User: The target is a PH domain-containing protein from Erwiniaceae.

Target sequence: MRKRIPVSSVPDEENESEWISLIQRIIPKIETELTGSLLWYSQNAQYVPGSVKIISVEQTEPSGYKMTYSFCWNVFNACLDIDADETTIQSVNFESRPDALIFDFIDTERAAAADEL

Starting binder: SREARRRRIFEEMPRVRDRARRELRRQLRAAVAANGYDPVVTRALYRAAYRLLIRTTKAIFQAFHPLLQ

In silico complex, binder last:
């Protein structure tokens, strides 16, 4: 799934810190997509709001970038007395345009969690 | 093509996950039986198996994730 996020301008290709600052402001608009892999892990997995952290932004091709990030989630199962905190590191590719960033998210809507024993 | 490869990966991921879950369930049932269905041991085995299932499912997703990029 490709999602377009409008921006006023994009940083120079070499300026990782400016890329991180720009994307940090965008995180609230894409937080759901960034954490969509939880649908695969467990029906009992809950994302910890605000926990997305950008680790790096690297250029992989002209106008193409890879962002590495982490987020936190919790697994709660009262029957088995499980209340466990987890951190996951993932990446997402995006492309730059003069007026937008285009993120290429993995489509998790077709995946159902199957955590029955 | 890239789209066809992504589709094949999306079809294979749940098959790998479900196979791993079935194998874990078999091992769990065998361990419960080997311990005479002791209720304390049985609950501990189910707790450990559930945690392992979540870790395994996460590991499977993480292994396929770069191929979807």
């Amino acid at each position: 799934m490709r999602k377009r996020i409008p921006v006023s301008s994009v940083p120079d290709e070499e300026n990782e810190s400016e890329w991180i600052s720009l994307i940090q402001r965008i995180i609230p608009k894409i937080e759901t997509e960034l954490t969509g892999s939880l649908l695969w892990y467990s029906q009992n997995a809950q994302y910890v709001p605000g926990s997305v952290k950008i680790i790096s932004v690297e250029q992989t091709e002209p106008s193409g970038y890879k962002m590495t990030y982490s987020f936190c989630w919790n697994v709660f199962n009262a029957c088995l007395d499980i209340d466990a905190d987890e951190t996951t590191i993932q990446s997402v590719n995006f492309e730059s345009r003069p007026d937008a960033l285009i993120f290429d998210f993995i489509d998790t809507e077709r995946a159902a969690a199957a955590d029955e024993l | 093509s890239r789209e066809a490869r992504r589709r094949r990966i999306f079809e294979e991921m749940p098959r790998v996950r479900d196979r791993a879950r079935r194998e874990l369930r078999r091992q769990l049932r065998a361990a419960v039986a080997a311990n005479g269905y002791d209720p304390v041991v049985t609950r501990a085995l189910y707790r450990a198996a559930y945690r392992l299932l979540i870790r395994t499912t996460k590991a499977i997703f993480q292994a396929f994730h770069p191929l979807l990029q």

Expert: All structures and effects here are computed predictions, with no experiment to confirm them.

User: Binder P14 only grazes target W40. What does P14→E do?

Expert: It is predicted to be beneficial, and this mutant becomes the incumbent. E14 lightly touches target W40 and R110. A negative charge near that arginine may help, though such faint contacts leave the reason uncertain.

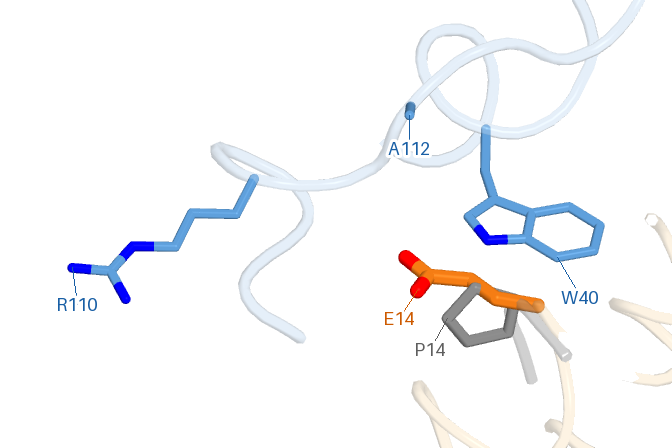
P14→E near target W40, R110 and A112, with the old side chain gray, the new one orange and target residues blue. Dashes in these pictures mark polar contacts in a single prediction; the description keeps to bonds found in a majority of the models.

User: And K58→H? The lysine lies against target Y41 and T88 and hydrogen-bonds to the T87 backbone.

Expert: A stronger binder is expected, so H58 is carried forward. It keeps target Y41, adds W73 and hydrogen-bonds to T88. A compact polar ring plausibly suits these aromatic neighbors better than a flexible chain.

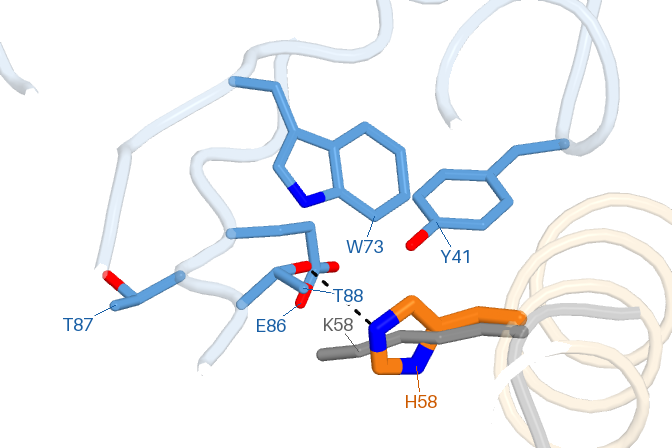
K58→H among target Y41, W73, T87 and T88.

User: Binder M13 rests on target W40. How does M13→L fare?

Expert: The prediction is neutral, and the incumbent keeps M13. Leucine also reaches target W40, so either hydrophobic side chain seems adequate.

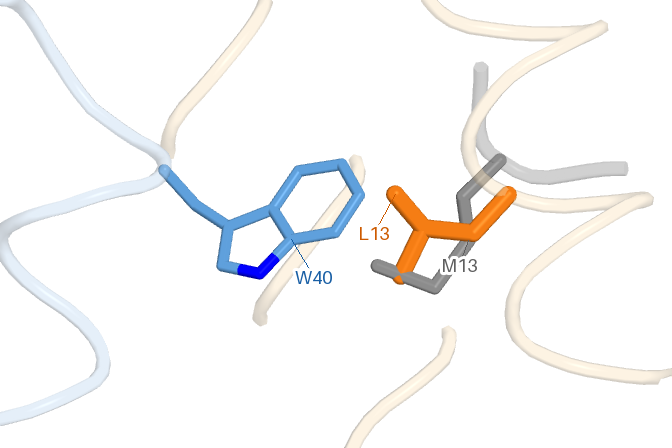
M13→L beside target W40.

User: What about F61→L/Q69→R? F61 contacts target S37, W40, Y41 and T108, while Q69 hydrogen-bonds to target S91.

Expert: The pair is predicted to be strongly deleterious and is dropped. L61 retains only target Y41, and R69 loses the hydrogen bonds while approaching the target's positive K66. Lost packing or charge repulsion could each be responsible.

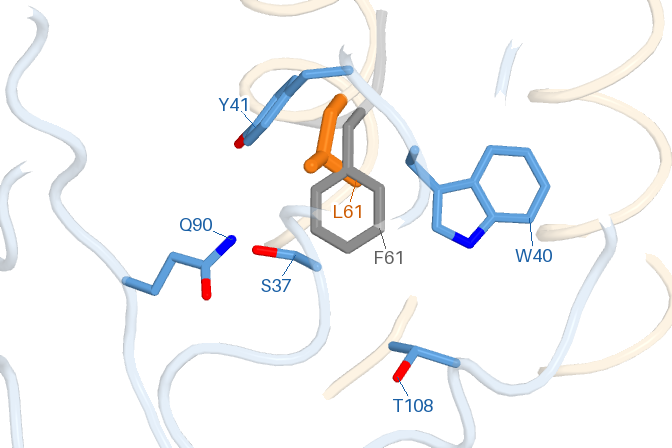
F61→L with target S37, W40, Y41 and T108.

User: Binder I54 sits against target W73 and V75. What happens with I54→V?

Expert: This is expected to be a stronger binder, and it replaces the incumbent. Valine keeps both contacts and adds target S42, while binder Q62 and H65 gain hydrogen bonds to target Q90. The smaller side chain may let the helix settle more snugly.

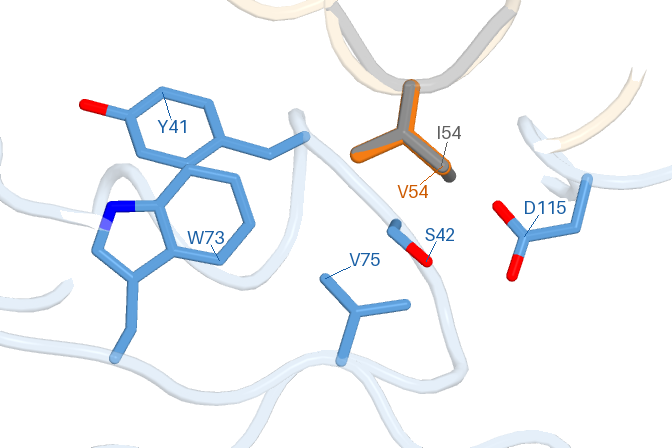
I54→V near target S42, W73 and V75.

User: And T57→N, where threonine touches target W40 and Y41?

Expert: It is predicted to be neutral, so T57 stays. Asparagine preserves both contacts and adds a hydrogen bond to the target's Y41 backbone, with no evident net benefit.

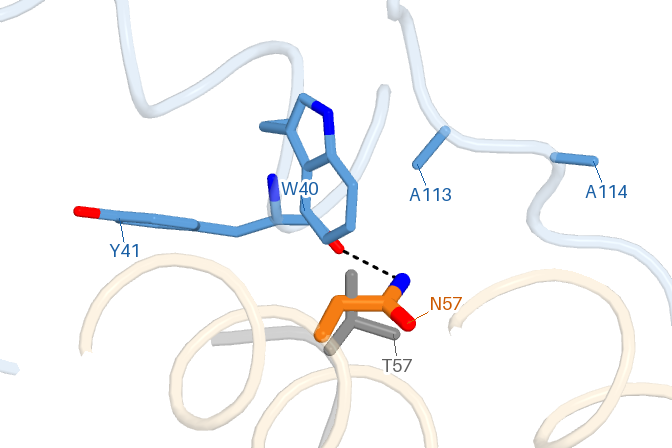
T57→N beside target W40 and Y41.

User: Binder I60 leans on target W40. What does I60→Y do?

Expert: A weaker binder is expected, and I60 is retained. Tyrosine makes no consistent target contact, perhaps because its ring cannot fit where isoleucine does.

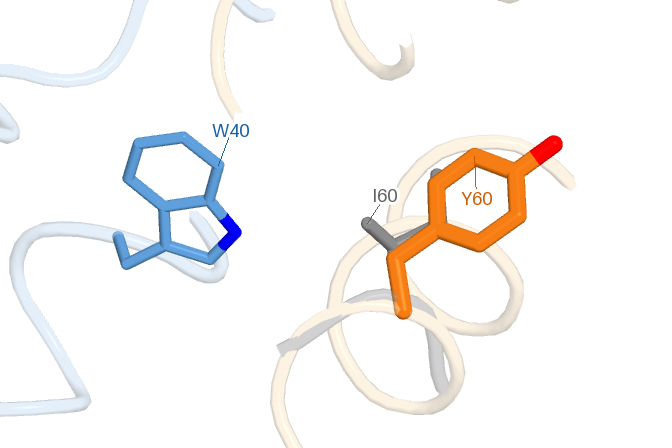
I60→Y with target W40.

User: How about R47→K/H58→Q? R47 hydrogen-bonds to the backbone of target L80 and D81 and touches I82. H58 engages target Y41, W73 and T88.

Expert: This mutant is predicted to be deleterious, so the incumbent stands. K47 loses the bond to target L80, and Q58 loses contact with target W73. Either loss could matter.

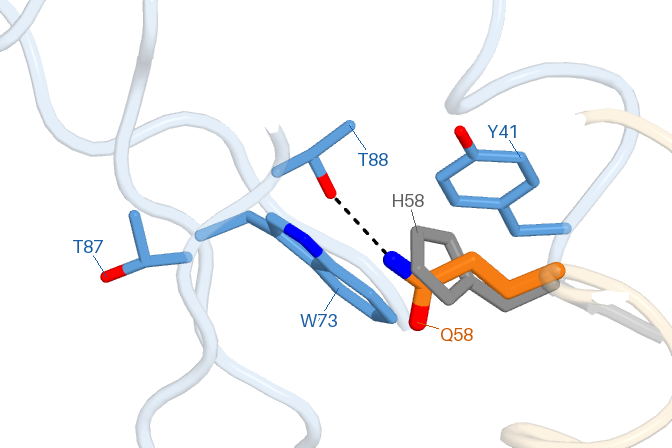
H58→Q among target Y41, W73 and T88.

User: And A30→E/H58→Q? A30 has no stable target contact, and H58 has the partners just described.

Expert: Predicted binding weakens, and neither mutation is kept. E30 stays off the interface, while Q58 again misses target W73. In both glutamine mutants, binder Q62 and H65 also lose their bonds to target Q90. That points toward H58→Q as the cause, although it is not tested alone.

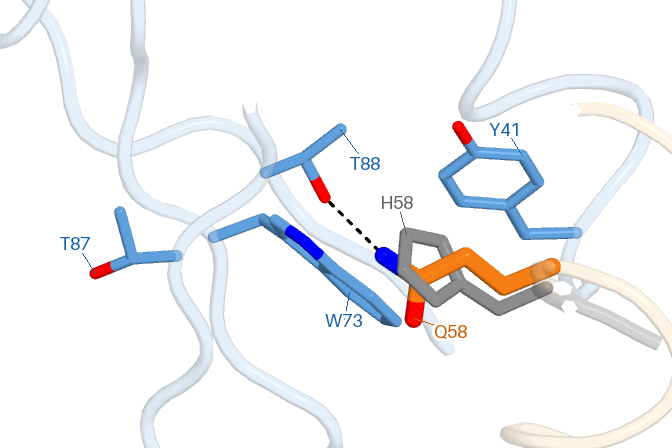
H58→Q near target Y41, W73, T87 and T88.

User: Binder R17 lies along target W40 and hydrogen-bonds to its backbone. What about R17→M?

Expert: The mutation is predicted to be deleterious and is set aside. Methionine still touches target W40 but cannot donate a side-chain hydrogen bond. Polarity may matter here, though the neutral M13→L mutant loses that same bond, so its loss is an incomplete explanation.

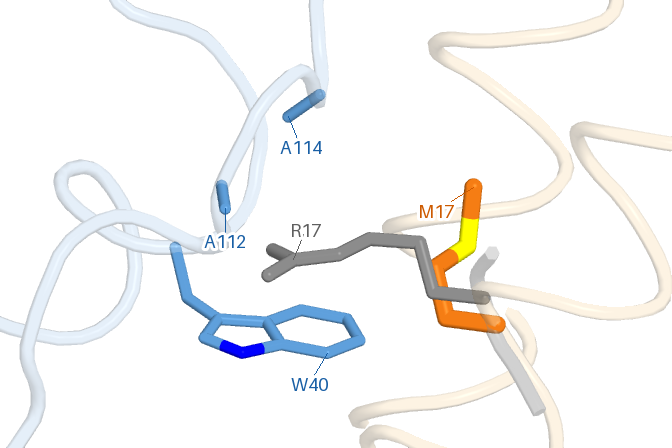
R17→M near target W40, A112 and A114.

User: Back at the threonine against target W40 and Y41, what does T57→A do?

Expert: Essentially no change is predicted, and T57 remains. Alanine touches target Y41, and its backbone hydrogen-bonds to target W40. Together with the asparagine result, this suggests a tolerant position.

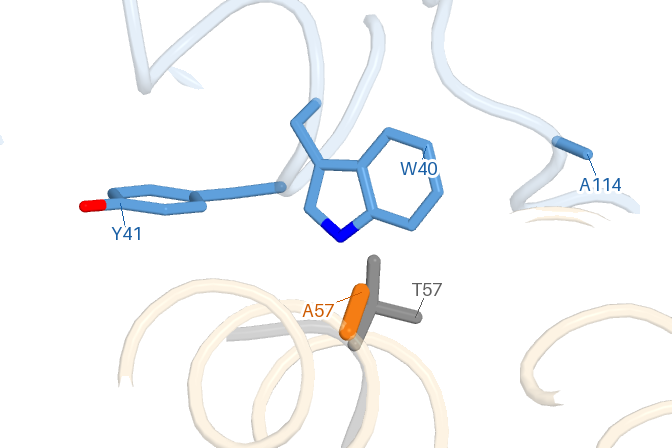
T57→A beside target W40, Y41 and A114.

User: How does F61→I fare, given the ring's contacts with target S37, W40, Y41 and T108?

Expert: It is expected to be a much weaker binder and is discarded. Isoleucine keeps target W40 and Y41 but misses S37 and T108. A branched aliphatic group probably cannot cover the surface that the flat ring does.

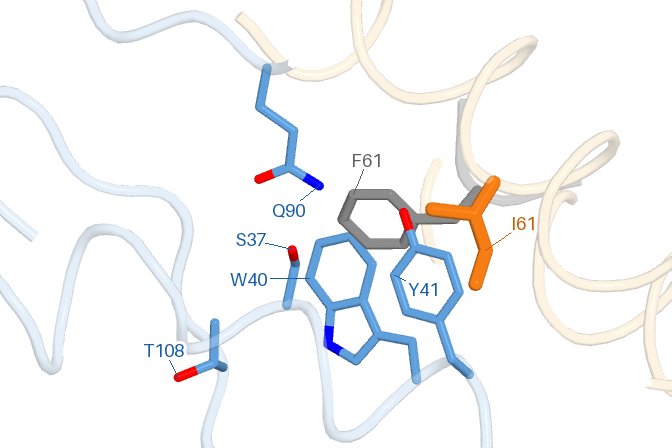
F61→I among target S37, W40, Y41 and T108.

User: Binder L28 meets target L117. And L28→M?

Expert: This one is predicted to be neutral, leaving L28 in place. Methionine makes the same hydrophobic contact, apparently about as well.

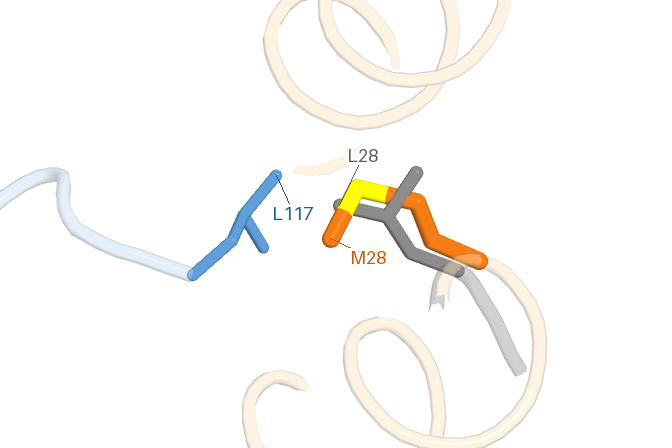
L28→M beside target L117.

User: What about Y46→R/V54→L? Y46 just brushes target L80 and L117, while V54 nestles against target S42, W73 and V75.

Expert: The predicted effect is strongly deleterious, and the incumbent is unchanged. R46 contacts target L80, L54 loses target S42, and binder H58 loses target W73. Leucine may crowd a site that prefers valine to isoleucine, but the arginine could also contribute.

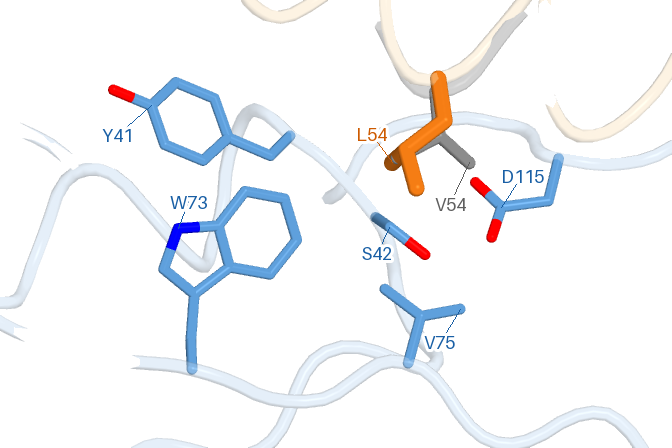
V54→L with target S42, W73 and V75.

User: What does F61→L do alone, replacing the ring against target S37, W40, Y41 and T108?

Expert: A far weaker binder is expected, so F61 stays. Leucine reaches only target W40 and Y41. This mutation suffices for a large predicted loss without Q69→R, and it supports the inference that hydrophobicity alone cannot replace the ring.

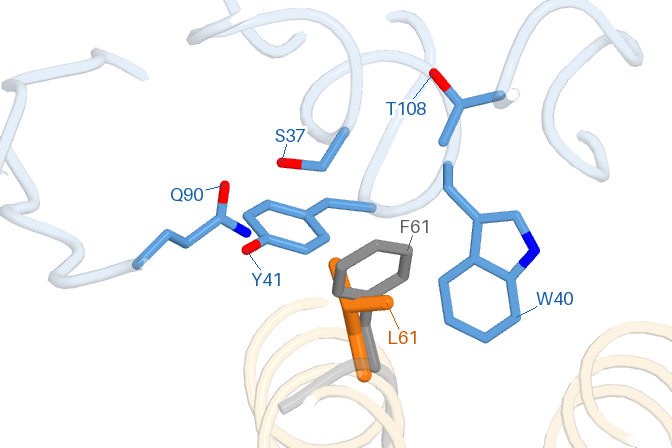
F61→L near target S37, W40, Y41 and T108.

User: And V54→R, where valine touches target S42, W73 and V75?

Expert: It is predicted to be severely deleterious, and V54 is kept. Arginine holds on to target V75 alone, and the bonds from binder Q62 and H65 to target Q90 disappear. A long charged side chain likely fits poorly in this largely hydrophobic spot.

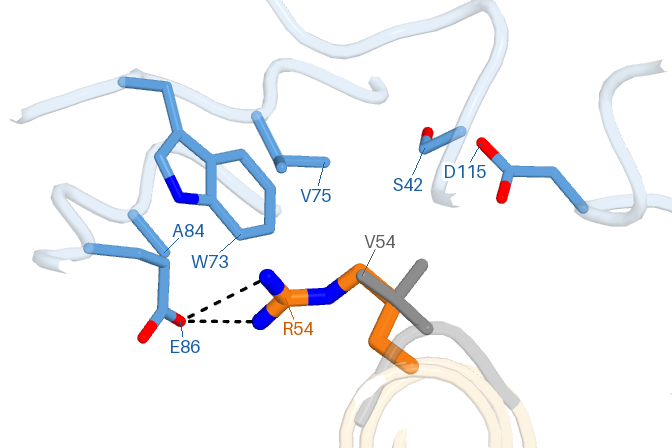
V54→R among target S42, W73 and V75.

User: Binder H65 contacts target Q90 and I106, hydrogen-bonding to the former. What happens with H65→K?

Expert: The mutant is expected to be a weaker binder, so H65 remains. Lysine preserves those interactions and adds a bond to the target's S91 backbone, so the contacts do not explain the result.

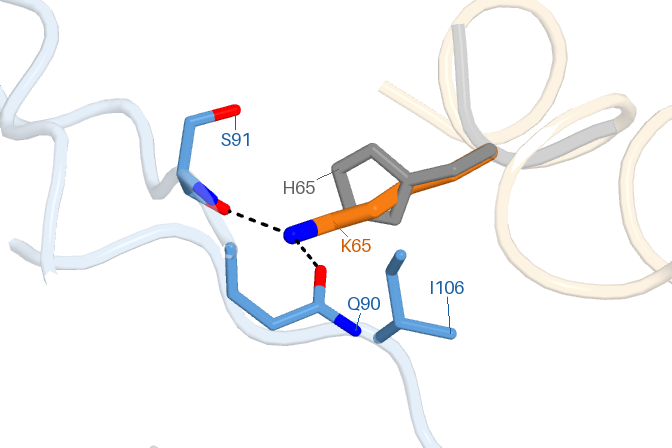
H65→K beside target Q90, S91 and I106.

User: How about R17→Q/R43→H? R17 touches target W40 and bonds to its backbone, and R43 rests on target L80.

Expert: The pair is predicted to be beneficial and joins the incumbent. Q17 stays against target W40 and hydrogen-bonds to the A114 backbone. H43 contacts target L80 and D81, hydrogen-bonding to D81 and the C79 backbone. These new polar contacts may explain the gain, but neither mutation can be credited separately.

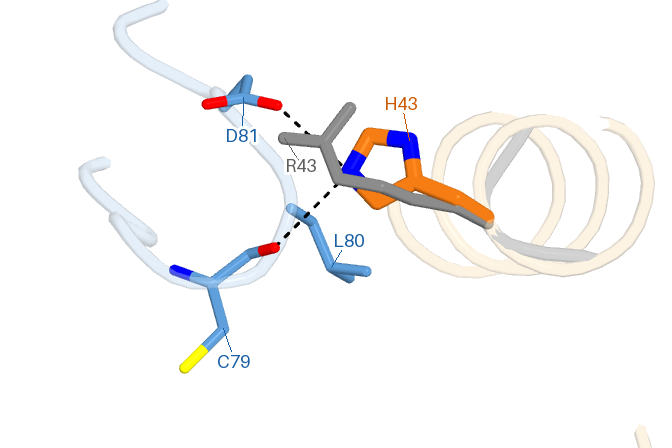
R43→H with target C79, L80 and D81.

User: Which design ranks best overall?

Expert: The P14→E/R17→Q/R43→H/I54→V/K58→H mutant. It is expected to be a much stronger binder than the start, and its interface is predicted with confidence.

Its sequence: SREARRRRIFEEMERVQDRARRELRRQLRAAVAANGYDPVVTHALYRAAYRLLVRTTHAIFQAFHPLLQ

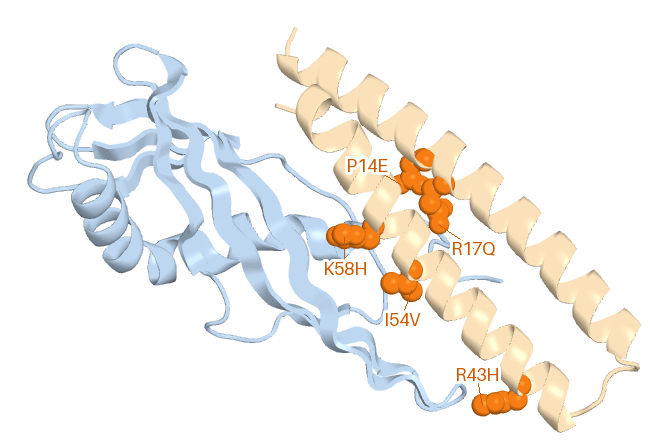
The whole final complex, with the target pale blue, the binder pale orange and side chains that differ from the start as orange spheres.

User: What does this target want from a binder?

Expert: The predictions favor a close fit around target W40, Y41 and W73. On the binder, that means phenylalanine's ring at 61, a small valine at 54, histidine at 58 and isoleucine rather than tyrosine at 60. Around this core, they favor histidine over lysine at 65, glutamate over proline at 14, and the hydrogen-bonding combination of Q17 and H43.

The modelled interface also includes salt bridges from binder R2 and R6 to target D104, hydrogen bonds from binder Y50 to target S42, N44 and D115, and binder leucines around target L117, though their importance is not established. Binder positions 13, 28 and 57 tolerate the mutations tried.

The predictions argue most strongly against leucine or isoleucine at 61, arginine at 54 and the Y46→R/V54→L pair. They also disfavor methionine at 17 and both mutants carrying glutamine at 58.